# A helical minibinder on the loops and strands of a VOC domain

The binder covers a patch of strand carrying tryptophan and phenylalanine, together with the loops around it. These loops offer prolines, a tyrosine, small hydrophobic side chains and several acidic groups. The surface belongs to a bacterial VOC domain-containing protein, and the binder is a helical chain of 66 residues.

Target sequence: MERVTGIGGVFFRAKDPQALGRWYAEHLGVTEVPTSYGGAAWEQEAGVTVFAPFPADSDYFRRPEQQWAINFRVRDLDAMVAQLRGADIEVQVHDEVYPNGRFAELVDPEGTPIQLWEPMEPSVTD

Starting binder: GREPTEAQVLRAFRRLKQRLREIYQRLYGGRKNFDDDLQVAIAFLLSVWQYKYPEFADQLREVAKQ

A model of the two together, with the target as the first chain:
């Protein structure tokens, strides 16, 4: 049986798509959609992606109208947080180091919540 | 080093699942969405461990359900 091999795109509405696309590229390294077919698209590193439906009445989402949440993997959360704060972007780092990794929260310029995740490498000694 | 056995992997995963539950109970105990939030956190942990130890994926899933 044929099956999907990954998420090929994330699409969402924006008040100013050009400005927002530049923001994501500049601060998170998400390459903007090419303006020509010869341009490069954002290419993700291989890794775990969690795809999880929640109950319709879940409180997990920060806004009640929110249907999707985006979580970006990062290799080095401390470095990413320092970079964002150096650009005057507020970032809330979770004090807890969880067994599945470290997390931080921020919002994009239009108020869309973003979660950052540095996965914890599995080890049988922990 | 030596390759971990199934027993070692499942024991370590079970221990981390329990730590995760304890963390969530301390931080979010009493919230109405506690069970949903914990289930997502366990799914994150399970996914990372299944990626590292795909040969034990079914066994890890069973431990995650316990």
């Amino acid at each position: 049986m044929e099956r999907v091999t990954g998420i090929g795109g994330v699409f969402f509405r924006a008040k100013d798509p050009q400005a927002l696309g530049r923001w994501y590229a500049e601060h998170l390294g998400v390459t903007e959609v090419p303006t020509s077919y010869g341009g490069a698209a954002w290419e993700q590193e291989a890794g775990v992606t969690v795809f999880a439906p929640f109950p319709a009445d879940s409180d997990y989402f920060r806004r009640p109208e929110q249907q999707w949440a985006i979580n970006f993997r990062v290799r080095d959360l401390d470095a990413m947080v320092a970079q964002l704060r150096g650009a005057d972007i507020e970032v809330q780092v979770h004090d807890e180091v969880y067994p599945n990794g470290r997390f931080a929260e921020l919002v994009d310029p239009e108020g869309t919540p973003i979660q950052l995740w540095e996965p914890m490498e599995p080890s049988v000694t922990d | 080093g030596r390759e971990p056995t199934e027993a070692q992997v499942l024991r370590a995963f079970r221990r981390l699942k329990q730590r995760l539950r304890e963390i969530y109970q301390r931080l979010y105990g009493g919230r109405k969405n506690f069970d949903d939030d914990l289930q997502v956190a366990i799914a994150f942990l399970l996914s990372v461990w299944q990626y590292k130890y795909p040969e034990f994926a079914d066994q890890l899933r069973e431990v995650a359900k316990q």

All structures and outcomes described here come from computation, and none from experiment.

At the start, the binder's first helix runs past target V124, P99, Y98 and E96. A connecting loop reaches target D59, and the second helix extends from target F54 across W117 to P122. Each round alters the template, meaning the best design so far, and is compared with it. Residues belong to the binder unless marked as the target's.

## Along the second helix

The first round makes the substitution Y53->L just beyond the second helix, where the tyrosine grazes target P122 and V124. The change is predicted to weaken binding. Leucine keeps no steady hold on the target, although W49 now reaches target V124. The ring may help cover this edge despite its light contact, and the template keeps it.

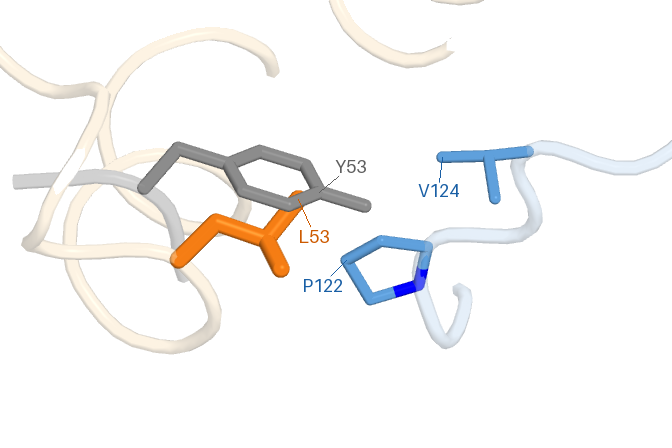
Y53->L near target P122 and V124, with the old side chain in gray, the new one in orange and target residues in blue. Each close-up shows one of several predicted models, with close polar atoms joined by dashes; the text counts only contacts that most of the models share.

Round 2 combines V40->A, A41->V and L45->V. V40 rests on target F54, the backbone of A41 hydrogen-bonds to target N100, and L45 lies against target P99 and N100. The variant is predicted to bind worse and is set aside. Its placement is too uncertain to reveal contacts. Shorter side chains could leave gaps, and valine at 41 could crowd a close approach, but these effects cannot be separated.

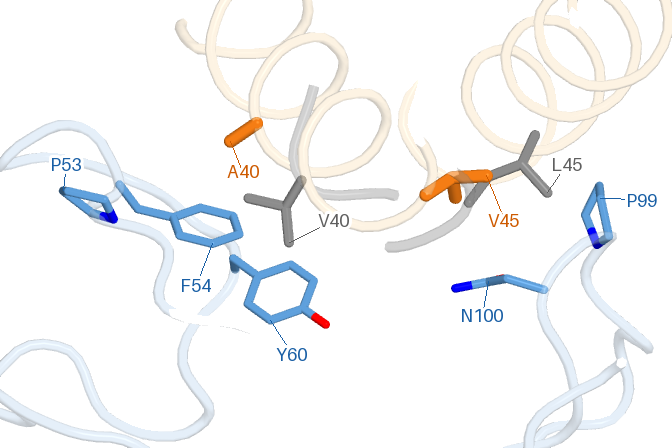
L45->V and V40->A, shown with target F54, P99 and N100.

In round 3, S47->Q replaces a serine touching target V48, while V48->I enlarges the binder's own valine, which meets target W117 and P122. Predicted binding is essentially unchanged, so the template stands. Glutamine reaches target V50 instead, and isoleucine adds target N100 to the valine's partners. The extra bulk seems to fit without offering a net benefit.

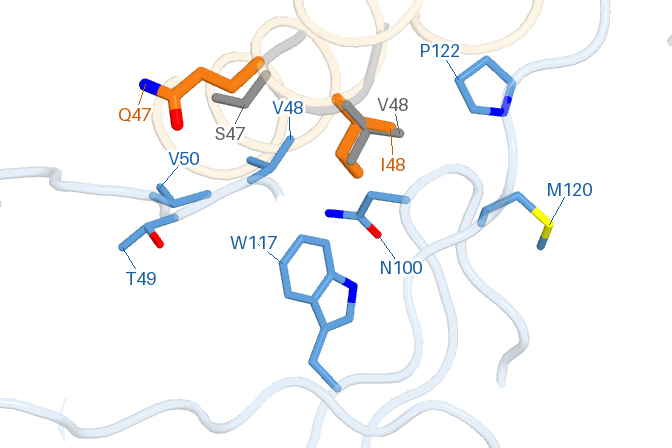
V48->I and S47->Q among target V48, V50, N100, W117 and P122.

## Around target Y98, P99 and F54

Round 4 puts acids on the first helix through Q8->E and R19->E. Q8 only brushes target V124, and R19 leans on target P99. The calculation finds little difference, and neither substitution is kept. E8 remains marginal, E19 largely withdraws from the proline, and N33 picks up target S58. The arginine's contact appears dispensable in this combination.

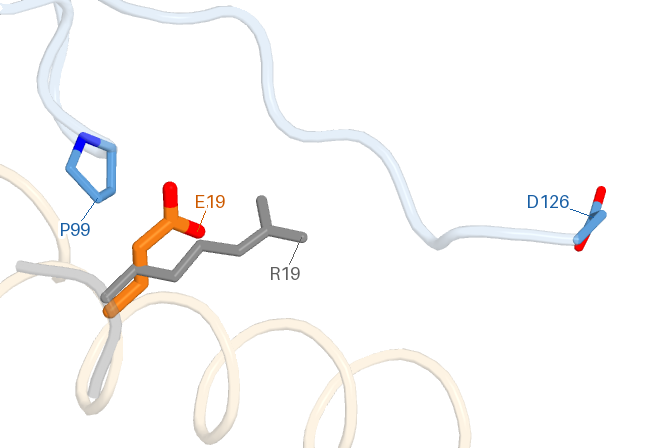
R19->E, with target P99 and D126.

Round 5 introduces Y24->K, L45->Y and Y51->H. Y24 lies against target Y98, L45 against target P99 and N100, and Y51 skims target A46 and G47. A large predicted loss follows, leaving the template as it is. The model cannot place this binder reliably. Removing a ring beside target Y98 or forcing one into the leucine's space could each be costly, though neither is tested alone.

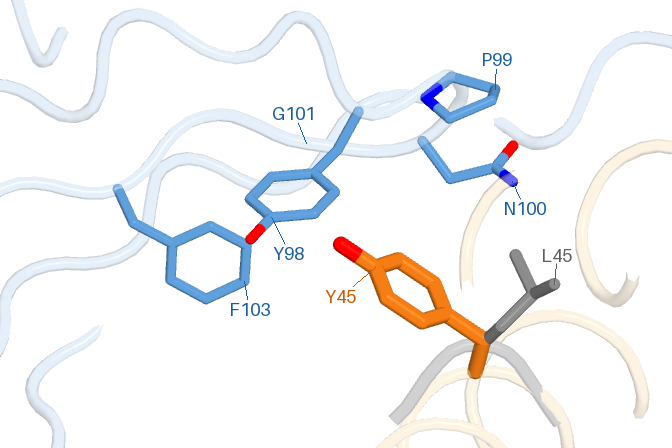
L45->Y beside target Y98, P99 and N100.

V9->E, Y24->I and L27->W make up round 6. The valine touches target V124, the tyrosine target Y98, and the leucine both target E96 and Y98. This set is strongly disfavored by the calculation and is dropped, again with no dependable bound arrangement. It puts charge at a hydrophobic contact and reshapes the cover over target Y98. Both variants lacking Y24 fare badly, which suggests a role for that ring without proving one.

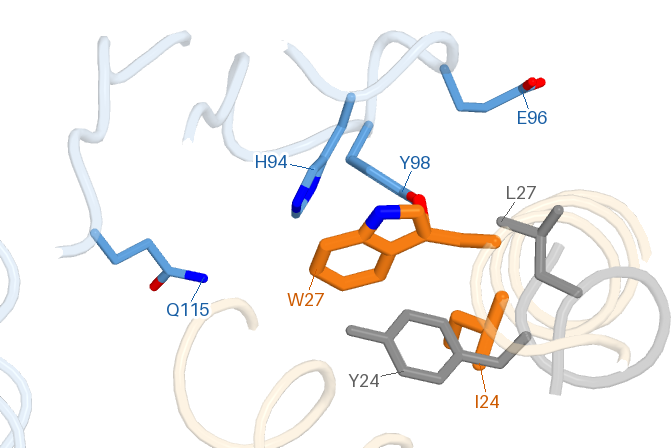
L27->W and Y24->I around target H94, E96 and Y98.

Round 7 tests V40->N alone, at the contact with target F54. Binding is predicted to stay about level, and valine is retained. Asparagine still meets the ring. Elsewhere, N33 gains a hydrogen bond to target D57 and Q8 settles against target V124, while A41 loses its backbone bond to target N100. The site apparently accepts a polar group of similar size, perhaps because these shifts offset each other.

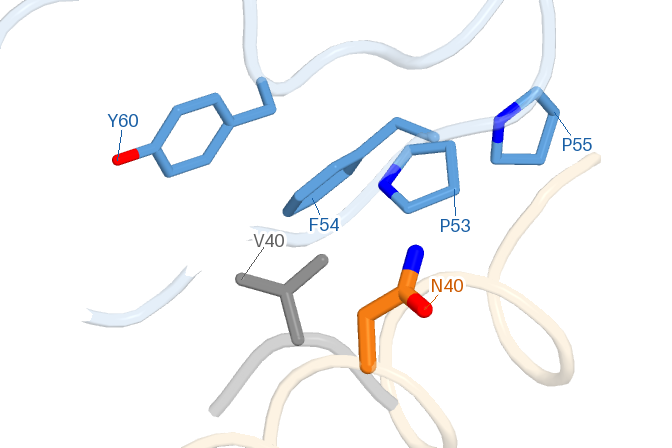
V40->N near target F54, P55 and Y60.

Round 8 isolates L45->V, shortening the side chain that meets target P99 and N100. The result is a predicted loss, with no trustworthy placement of the binder, so leucine stays. Valine has less reach and suits a helix less well, and either property could matter. This substitution may account for the outcome of round 2, though it does not clear the other two made there.

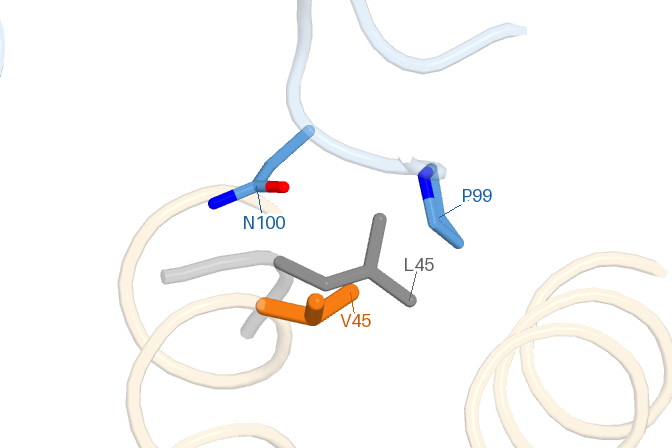
L45->V opposite target P99 and N100.

With Y28->F, round 9 removes the hydroxyl from a residue that hydrogen-bonds to target Y98. The calculation is roughly indifferent, and the template is unchanged. Phenylalanine makes only glancing contact, and D37 comes close to the like-charged target D59. The hydrogen bond seems to be worth little, as is common where water can supply an alternative partner.

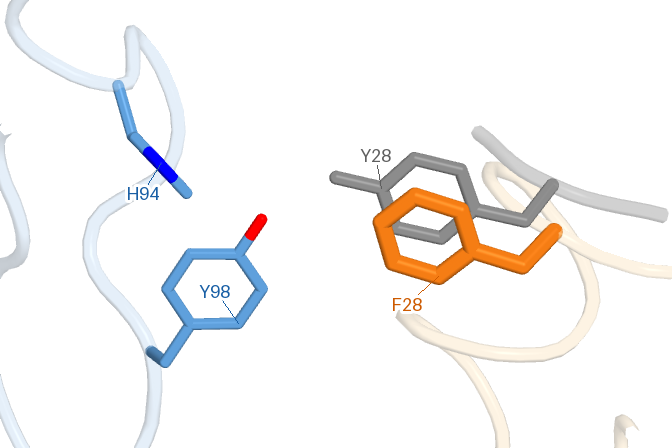
Y28->F next to target H94 and Y98.

## The acidic loop and the patch around target W117

Round 10 pairs N33->H with V48->E. N33 touches target D59 and hydrogen-bonds to its backbone, while the binder's V48 sits against target W117 and P122. The pair is predicted to strengthen binding and enters the template. Histidine lies along target P55 and D57, hydrogen-bonding to the latter, and glutamate spans target W117 and P119. The imidazole offers both a flat face and a polar group, while glutamate can probably lay its methylenes on the rings and leave its charge exposed. Either substitution could be responsible.

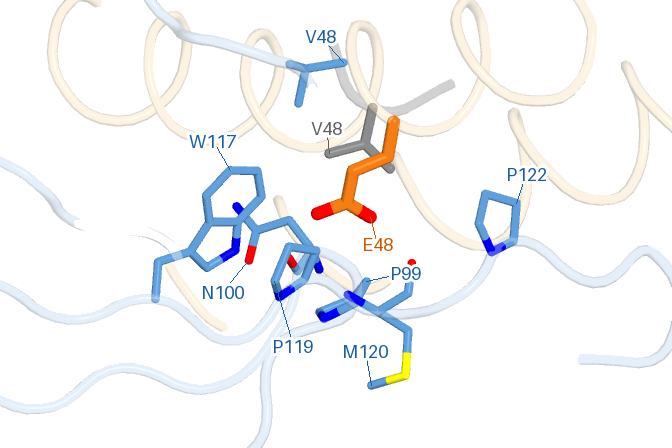
V48->E, shown with target W117, P119 and P122.

In round 11, F44->M exchanges a ring that contacts target V50, N71, N100 and W117 for a flexible chain. This design is predicted to bind better and becomes the template. Methionine keeps target V50 and W117, leaves the asparagines and reaches target F103. It probably follows the hydrophobic surface more closely than a rigid ring can, with its sulfur well suited to aromatic neighbors.

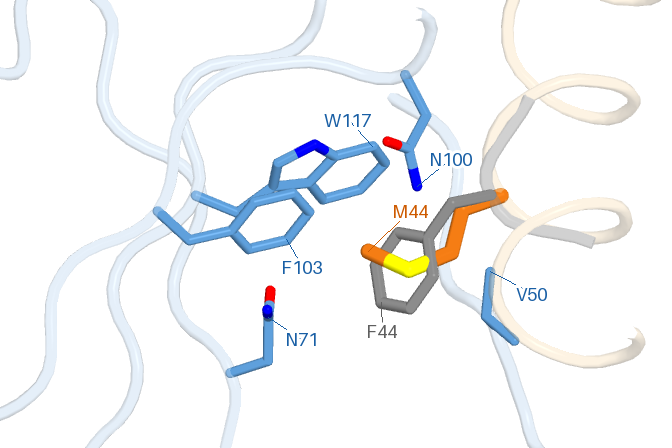
F44->M among target V50, N71, N100, F103 and W117.

Round 12 applies M44->N and S47->V. The methionine lies on target V50, F103 and W117, and the serine on target V48. Binding is predicted to weaken sharply, and both substitutions are discarded. V47 preserves the serine's contact, but N44 retains only target V50. L20 also loses target Y98, E48 loses target P119, and A41 gives up its bond to target N100. A short polar group withdrawing from the aromatic patch is the likelier cause, although valine may contribute.

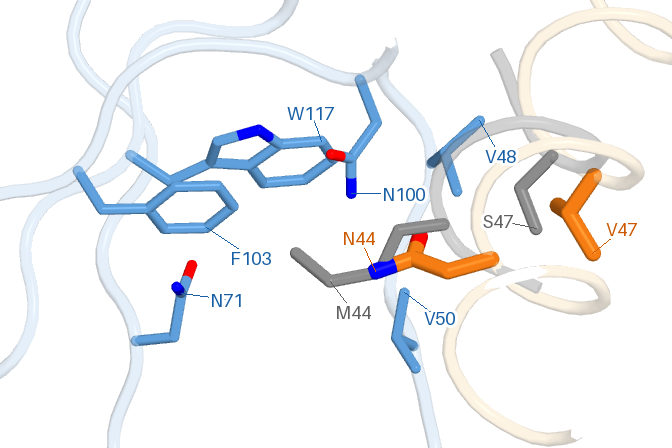
M44->N and S47->V, with target V48, V50, F103 and W117.

Round 13 brings D37->E and Y51->R. The aspartate is just within reach of target F54, S58 and Y60, and the tyrosine now rests on target V48. The calculation favors the pair, which is carried forward. E37 lies against target Y60, and R51 maintains the valine contact. R31 and K32 engage target D59, the latter through a backbone hydrogen bond, and L20 reaches target N100. Meanwhile M44 leaves target V50, and A41 loses its bond to target N100. Glutamate's extra length may seat the neighboring loop better, but arginine's share is unknown.

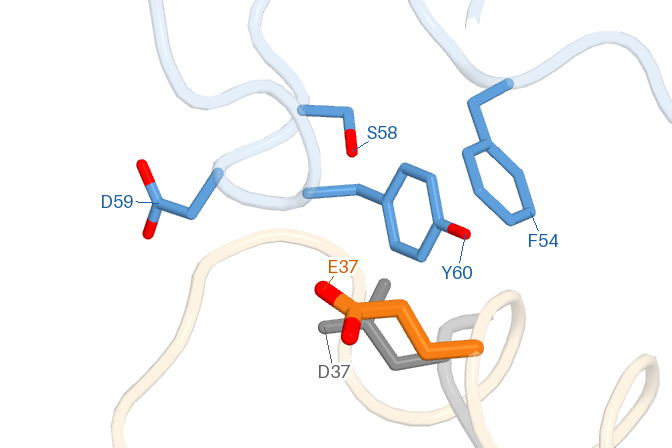
D37->E near target F54, S58, D59 and Y60.

Round 14 tries D36->E, at a contact with target F54 and P55, together with M44->F, where methionine meets target F103 and W117. The outcome is a predicted loss, so the template holds. E36 keeps the same partners. Phenylalanine recovers its earlier ones and A41 bonds to target N100 again, but target F103 is no longer reached. K32 also loses its bond to target D59, V40 leaves target V50, and E48 leaves target V48. This agrees with the preference for methionine in round 11, though E36 may share the cost.

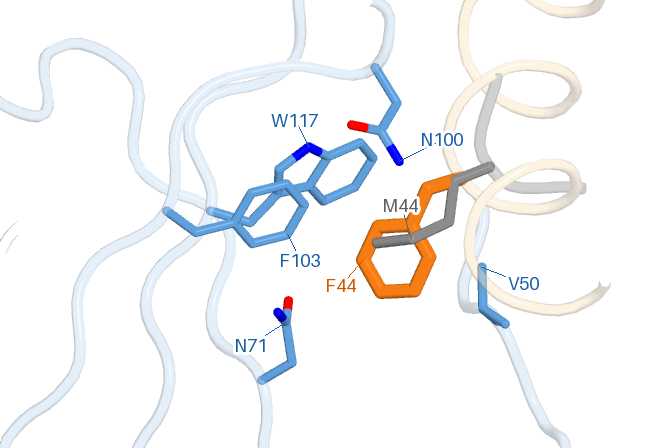
M44->F, shown with target V50, N71, N100, F103 and W117.

## The rim and the middle of the interface

In round 15, V9->I adds a carbon to the side chain touching target V124. No appreciable change in binding is predicted, and valine remains. Isoleucine makes the same contact, so this outlying site probably has no pocket for the added carbon to fill.

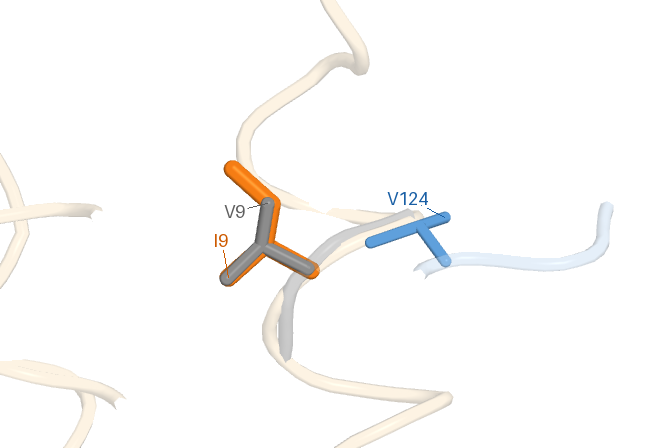
V9->I beside target V124.

Round 16 alters the connecting loop with R31->Q and H33->Y. R31 touches target D59 and hydrogen-bonds to its backbone, while H33 meets target P55 and hydrogen-bonds to target D57. The variant is disfavored by the calculation and is not adopted. Tyrosine preserves the histidine's interactions and adds target S58, but glutamine has no lasting contact, and K32 loses its bond to target D59. Target V50 trades V40 for M44. Losing a positive side chain beside an acidic loop is a plausible cause, although the larger ring could also displace its neighbors.

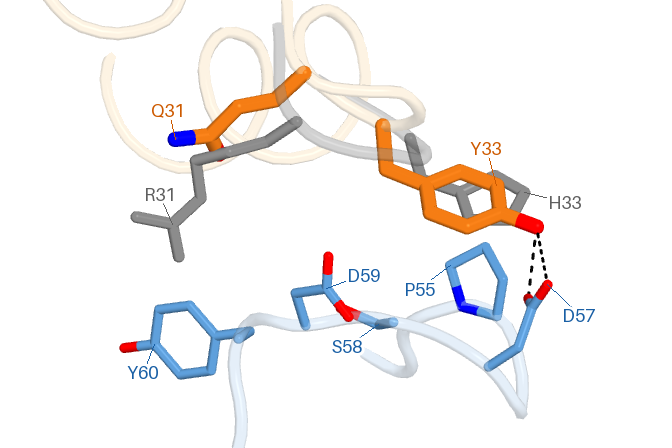
H33->Y and R31->Q along target P55, D57, S58 and D59.

Round 17 makes L45->V on the current template, where leucine still bridges target P99 and N100. The design is predicted to bind much worse, and leucine is kept. Valine touches target N100 but falls short of P99. L20 loses target N100, while M44 gains that residue and target V50. Together with round 8, this suggests that leucine's reach to the proline helps seat both helices.

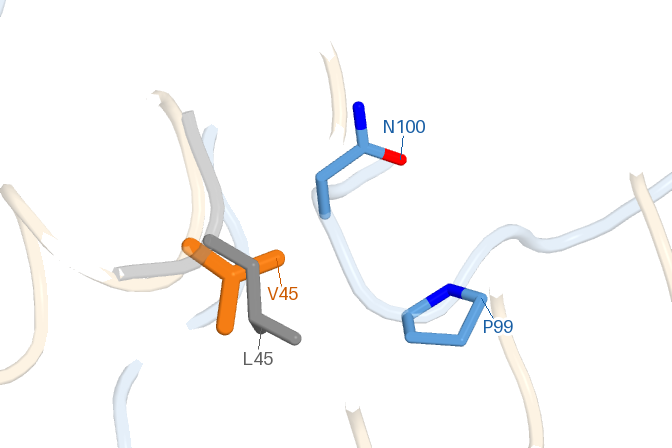
L45->V, with target P99 and N100.

Round 18 combines F34->L, S47->G and Q59->E. Neither F34 nor Q59 has a steady partner on the target, and S47 touches target V48. These substitutions yield a predicted gain and join the template. L34 and E59 likewise make no steady contact, glycine scarcely meets target V48, and A43 now rests on target V50. Removing the serine side chain may let the helix settle closer, but the contacts do not establish which change helps.

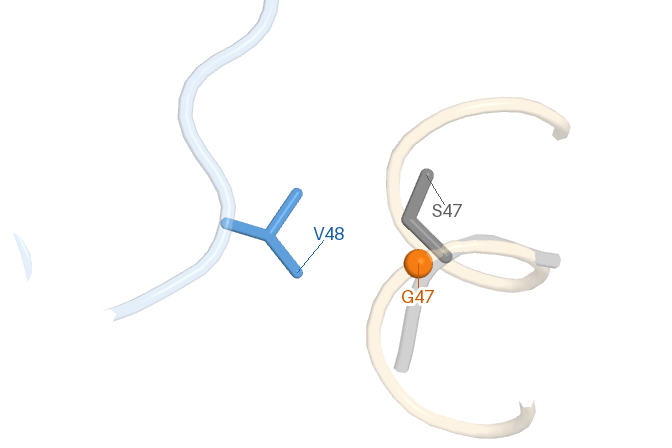
S47->G opposite target V48.

## What the surface asks of a binder

The design from round 18 is the best overall. It is predicted to bind far better than the starting binder, and its interface is modelled with confidence. It carries N33->H, F34->L, D37->E, F44->M, S47->G, V48->E, Y51->R and Q59->E.

Final binder: GREPTEAQVLRAFRRLKQRLREIYQRLYGGRKHLDDELQVAIAMLLGEWQRKYPEFADELREVAKQ

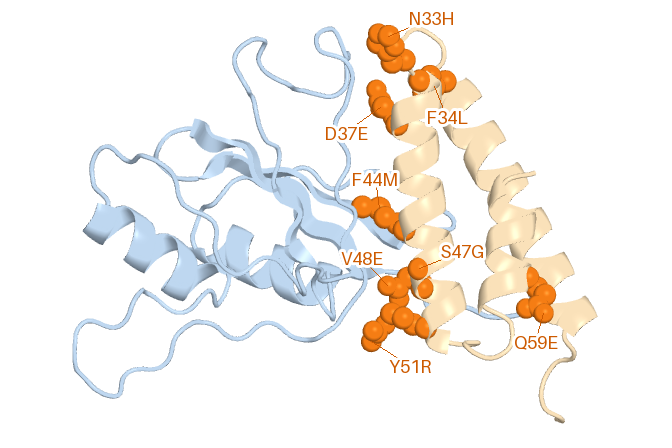
The final complex, with the target in pale blue, the binder in pale orange and side chains that differ from the start as orange spheres.

The predictions most clearly favor a flexible hydrophobic methionine at 44, reaching target F103 and W117, and leucine at 45 against target P99 and N100. Beside them, L20, I23, Y24 and L27 provide a hydrophobic cover for target Y98 and its neighbors, and R26 pairs with target E96. W49 and K52 hold the segment from target E121 to V124.

Toward target D57 and D59, the favored designs present basic and hydrogen-bonding side chains at 31 to 33. They also place glutamates at 37 and 48, alongside target Y60 and W117, and glycine at 47, although these choices arrive only in combinations. Modest changes at 9, 28 and 40 make little computed difference.

The calculations argue against shortening L45, against phenylalanine at 44 and against replacing Y53 with leucine. With less certainty, they also discourage a short polar residue at 44, the loss of the ring at 24 and the loss of the arginine at 31.